Designing a minibinder against acetolactate synthase

The target is acetolactate synthase from Rhodobacterales, possibly just one domain of it: MVPVPSGQHVELTEVLLDDTPGETWARFRFVAPQIARDGGDISYETAIADMDALCRGLILPYLEEYDLDPRRIVISLSDRDVPFGAADPDATQFFEAYRPNAADCIWEEF

The starting binder has 90 residues: RSLGLAGWPDGTYTENVPLLAFKLLRGALMRIKRDPRLSPESRAALKALAEELVAEFYAEVAAGGDPFEVVDEKREEFLAALAEAERRSQ

Predicted starting complex, target first:
Amino acid sequence: MVPVPSGQHVELTEVLLDDTPGETWARFRFVAPQIARDGGDISYETAIADMDALCRGLILPYLEEYDLDPRRIVISLSDRDVPFGAADPDATQFFEAYRPNAADCIWEEF
Amino acid sequence: RSLGLAGWPDGTYTENVPLLAFKLLRGALMRIKRDPRLSPESRAALKALAEELVAEFYAEVAAGGDPFEVVDEKREEFLAALAEAERRSQ
């Protein structure tokens, strides 16, 4: 369980290094059951702060510990375990991307 | 630009299309939050529009639209609606 501002349960399930965009993206994939459309109480607006905190508080230290220097960090939250690249129309998923910059995660609109 | 539909591996495409949708949505929400001139009714209407534009983004991409072109179109539609809402507040 990883602490986030909302207090929701968030569990890191997979880290992927993805070079297919022509630069290295580090994809951090989490399960967060409380974002579910049915029965969950965590909206995307609430989860924005959680994802920002995961990036600064968990992901940047992870990158430093493993000497990883990706151009982009991508966070996915899913209400259930969805395999990378799969589509699950019953799943609720949120995505964010950041550019790592020293001790911060820079959100860019594009 | 080489990141059109044909330029994405299947798994990467499935993950990156939603990423553009969430960039559109968060961008719209930040603009609503930052604008002190909007009435509560305008804020609610603009939030609903942003969610509708995200749904339209997915539908148009599924119909073969270029995700980067479609997301730009939807952002422009949101910005026009935002400007109209600002004018009504004056």

The site spans a strand surface including target W25, R29 and F95, a helix carrying Y44, and a tail ending in E109 and F110. The binder meets it mainly through its first helix. All structures and binding outcomes here are computed, not measured. Each candidate is compared with the current lead, initially the starting binder, and swaps always name binder residues.

I'm tempted to drop P18->L from the panel. Would I miss a better binder?

Result: No, predicted binding is about the same. Leucine rests against target F95 just as proline does, and the lead stays put.

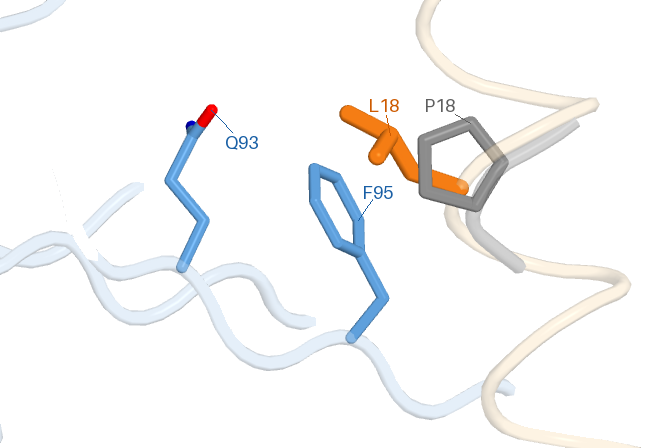
P18->L beside target Q93 and F95, with the old side chain gray, the new one orange and target residues blue. Only one of the repeated predictions is pictured each time, with dashes for its possible hydrogen bonds; some don't hold up in repeat predictions, and the text doesn't count them.

What does L29->V do to affinity?

Result: It lowers predicted affinity. Leucine packs against target Y44 and E45, while the valine candidate has no reliable pose. Valine's shorter reach and poorer fit in helices may both matter.

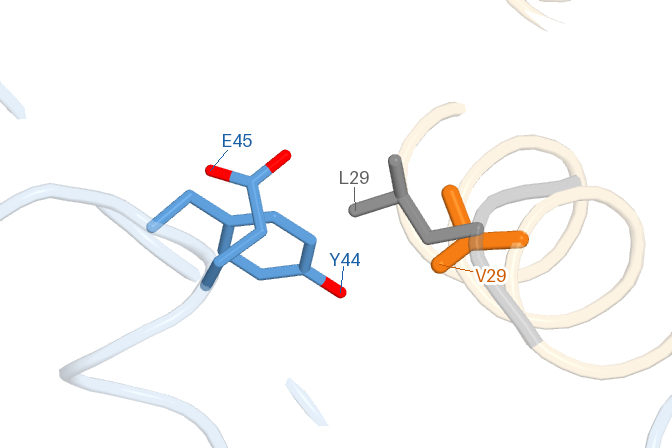
L29->V near target Y44 and E45.

Would T14->Q bind better or worse than the current lead?

Result: Neither, in the prediction. Both side chains lie against target G85, so the extra length seems to offer little.

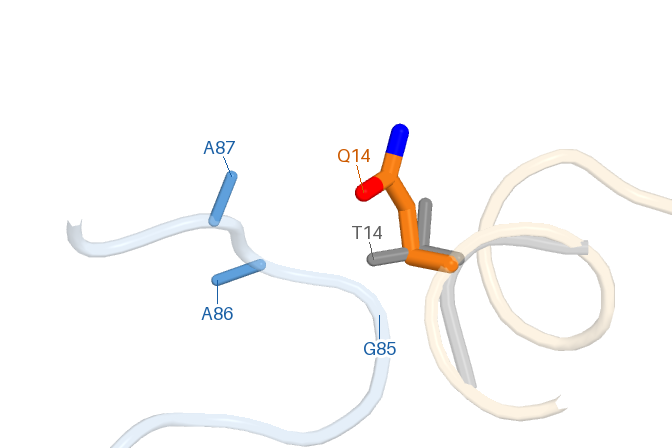
T14->Q near target G85, A86 and A87.

Would skipping T14->F/L19->F/M30->I cost me a better binder?

Result: No, predicted binding declines. The original residues touch target G85, the patch around W25 and F95, and W107, respectively. With no trustworthy pose for the candidate, I can't single out a culprit.

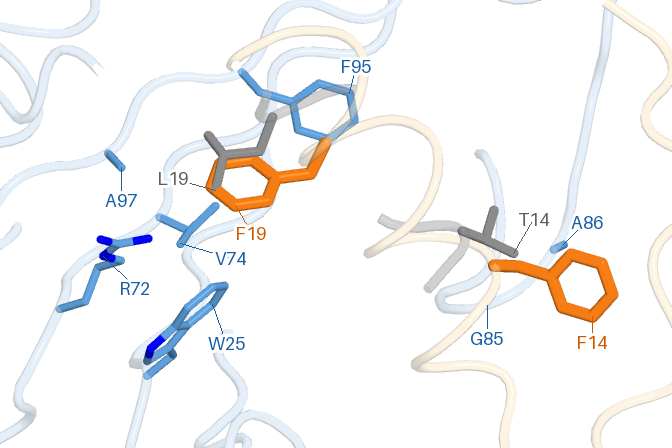
L19->F and T14->F among target residues including W25, G85 and F95.

How does L29->D affect affinity?

Result: Predicted affinity falls. Aspartate loses leucine's packing on target Y44 and E45, and the salt bridge from binder K47 to E45 also goes. Charge repulsion may contribute, but valine fares badly too, suggesting a need for nonpolar reach.

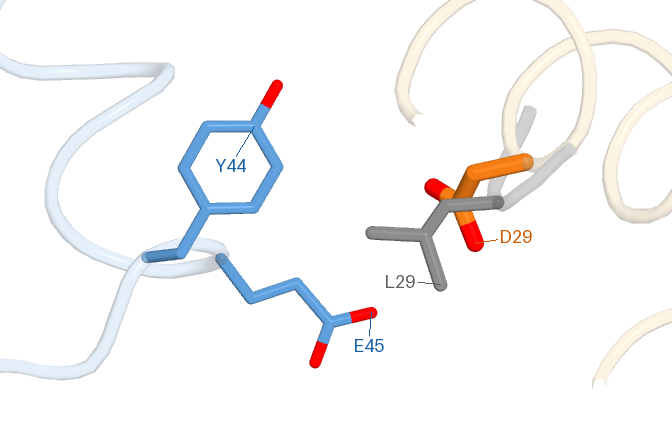
L29->D near target Y44 and E45.

Is P18->Q better or worse than the current lead?

Result: Better, as modelled, and it becomes the lead. Glutamine packs on target F95, as proline and leucine do, so the contacts don't explain the gain.

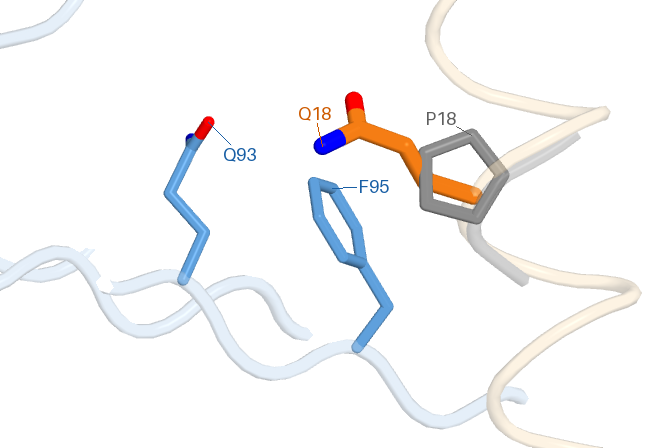
P18->Q beside target Q93 and F95.

If I drop G27->A, do I miss a better binder?

Result: No, computed binding holds about level. Glycine only grazes target W107 and E109. Alanine's methyl settles against E109, but the lead keeps glycine.

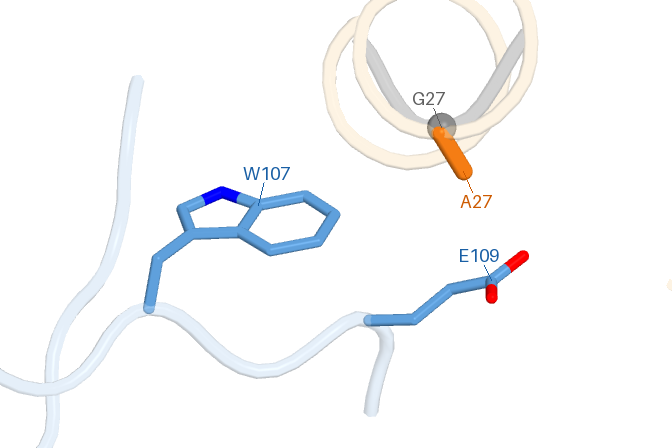
G27->A near target W107 and E109.

What does F22->S do to affinity?

Result: It lowers modelled affinity. Phenylalanine nestles among target Y44, Q93, F94 and F95. Serine still touches F95 and makes hydrogen bonds to Y44, E96 and the F95 backbone, but these apparently cannot replace a large ring in aromatic surroundings.

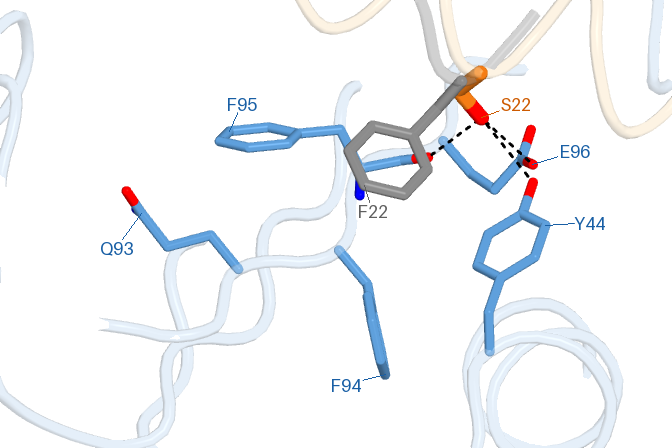
F22->S among target Y44 and Q93 through E96.

Would F22->R bind better or worse than the current lead?

Result: Far worse, by prediction. Arginine keeps the packing on target Y44, F94 and F95, and hydrogen-bonds to the Q93 backbone. Size alone seems insufficient, and partly burying a charge here is probably costly.

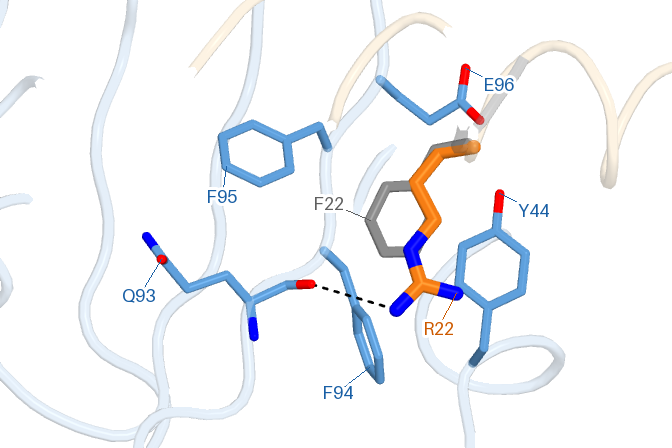
F22->R among target Y44 and Q93 through E96.

Suppose I leave out N16->F. Would I miss a better binder?

Result: Yes, it is predicted to bind better and takes the lead. Asparagine's hydrogen bond to target R27 gives way to packing on W25 and F110. Covering those aromatic rings plausibly repays more than an exposed hydrogen bond, which competes with water.

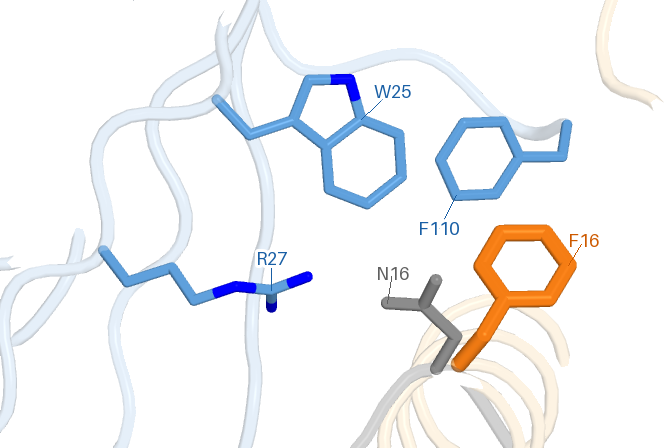
N16->F near target W25, R27 and F110.

How does Q18->A affect affinity?

Result: Predicted affinity holds steady, and Q18 stays. Alanine still touches target F95, so glutamine's amide appears dispensable.

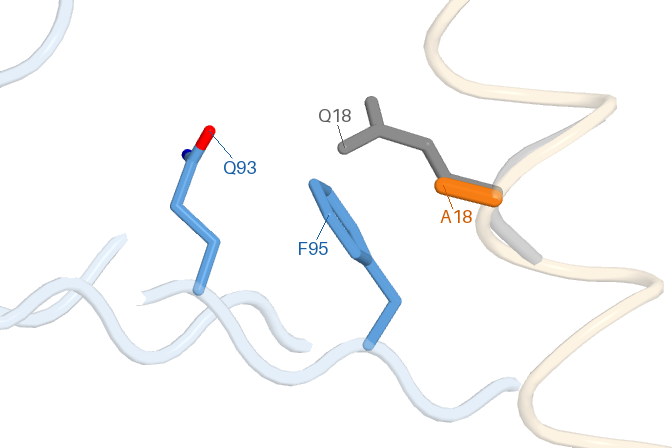
Q18->A beside target Q93 and F95.

Is T12->V better or worse than the current lead?

Result: Better in the model, making it the new lead. Valine keeps threonine's contact with target T20 and adds F84. The two side chains have similar shapes, but replacing a hydroxyl with a methyl likely suits the neighboring ring.

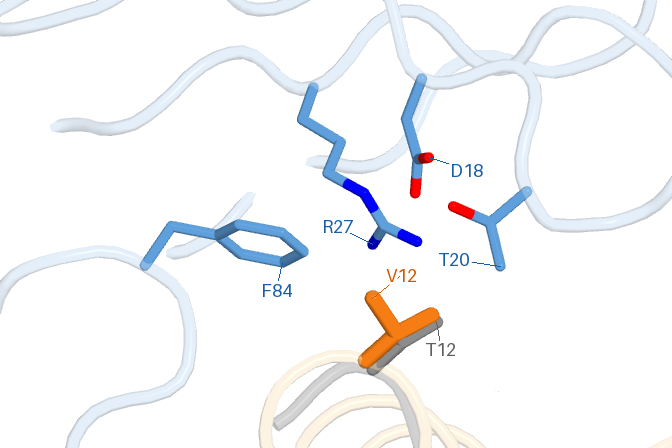
T12->V near target D18, T20, R27 and F84.

Would dropping E15->R/Q18->K/R26->M mean missing a better binder?

Result: No, predicted binding is far worse. In the lead, binder E15 pairs with target R29, Q18 touches F95, and R26 pairs with D52 and E96. The swaps remove the charges those salt bridges need and add positive charge near target arginines. That is a plausible cause, but no dependable pose emerges and the effects can't be separated.

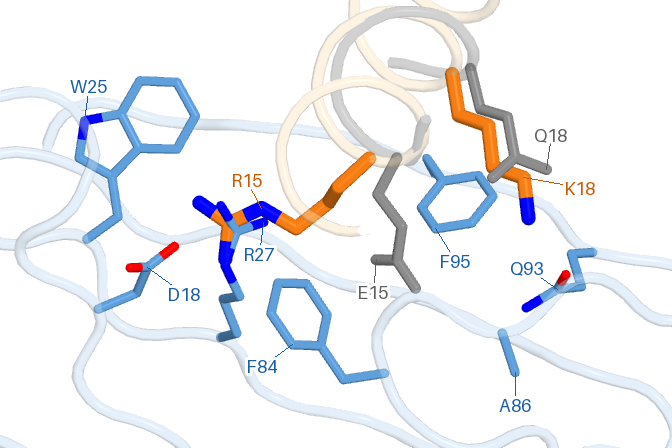
E15->R and Q18->K, laid onto the earlier design's pose, near target residues including R27, F84 and F95.

What does L3->F/L19->F/L29->F do to affinity?

Result: It lowers computed affinity. Binder F3 keeps target W25 and adds F110, while F29 retains Y44 and E45. Binder F19 keeps A97 and F110 but trades F95 and E96 for W25 and R72. Both candidates containing L19->F decline, hinting at a poor fit, though neither isolates it.

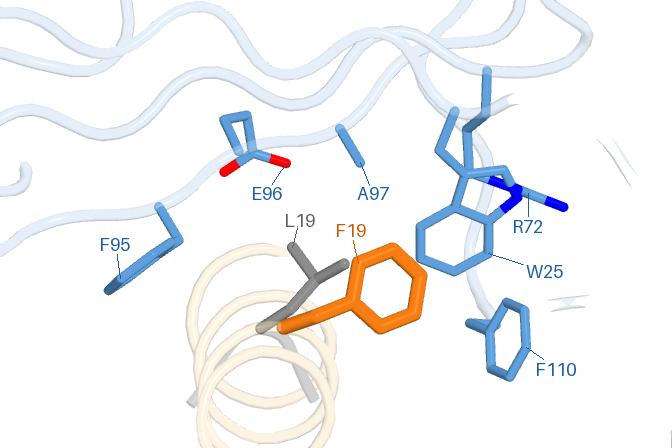
L19->F among target residues including W25, R72, F95 and F110.

Would E15->L bind better or worse than the current lead?

Result: Worse, as predicted. Leucine preserves packing on target F84 and F95 but loses the R29 salt bridge and the hydrogen bond to the G85 backbone. Glutamate's charged tip seems to matter here.

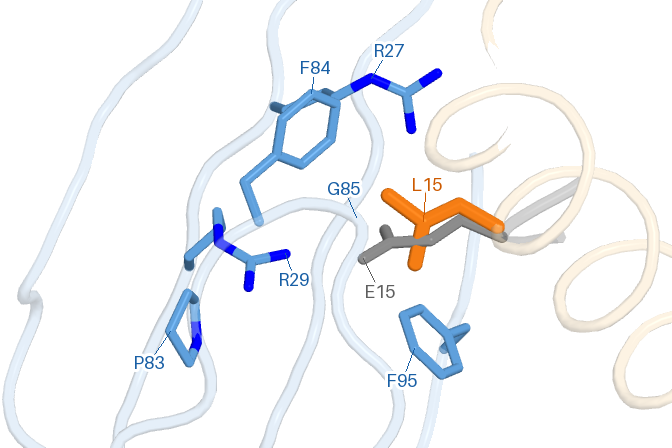
E15->L near target residues including R29, F84, G85 and F95.

I'm tempted to drop K23->A/G27->A/S89->D. Would I miss a better binder?

Result: Yes, keep it; predicted binding improves and it becomes the lead. Lysine's salt bridge to target E96, backbone hydrogen bonds to A97 and E108, and broad packing give way to alanine resting on E109. Binder A27 only brushes W107 and E109, and position 89 has no lasting target contact before or after.

Elsewhere, binder L3, P9 and L19 pick up target F110, T20 and V74, respectively, while binder R31 loses its salt bridge to E109. Removing the lysine may let the surfaces settle differently, but no single swap can take the credit. G27->A alone changed little on an earlier lead.

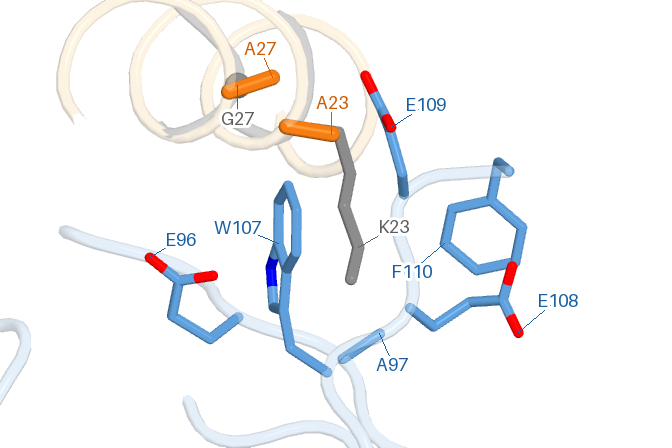
K23->A and G27->A near target E96, A97 and W107 through F110.

That candidate is the best overall, with a confidently modelled interface and far better predicted binding than the start. It carries T12->V/N16->F/P18->Q/K23->A/G27->A/S89->D.

Its sequence is: RSLGLAGWPDGVYTEFVQLLAFALLRAALMRIKRDPRLSPESRAALKALAEELVAEFYAEVAAGGDPFEVVDEKREEFLAALAEAERRDQ

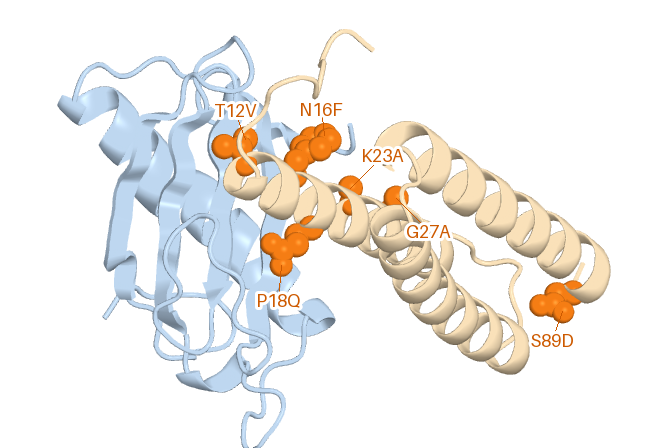
The final complex, with the target pale blue, the binder pale orange and side chains that differ from the start as orange spheres.

For this target, the predictions favor a helix with well-fitted nonpolar side chains along the aromatic surface. Binder V12 meets target T20 and F84, F16 covers W25 and F110, F22 sits among Y44, F94 and F95, and L29 reaches Y44 and E45. Binder L19 and M30, against target F95 and W107, look worth keeping, though they are only swapped in combinations.

The predictions also favor an acid at binder position 15, facing target R29. Binder R26 pairs with target D52 and E96 in the final model, but is never tested alone. Position 18 does about equally well with glutamine or alanine, and the best design has alanines at 23 and 27. The swaps to avoid, on these predictions, are small polar or charged residues at 22, short side chains at 29, and loss of the charge at 15. Extra aromatic bulk needs a place to fit, which it appears to find at 16.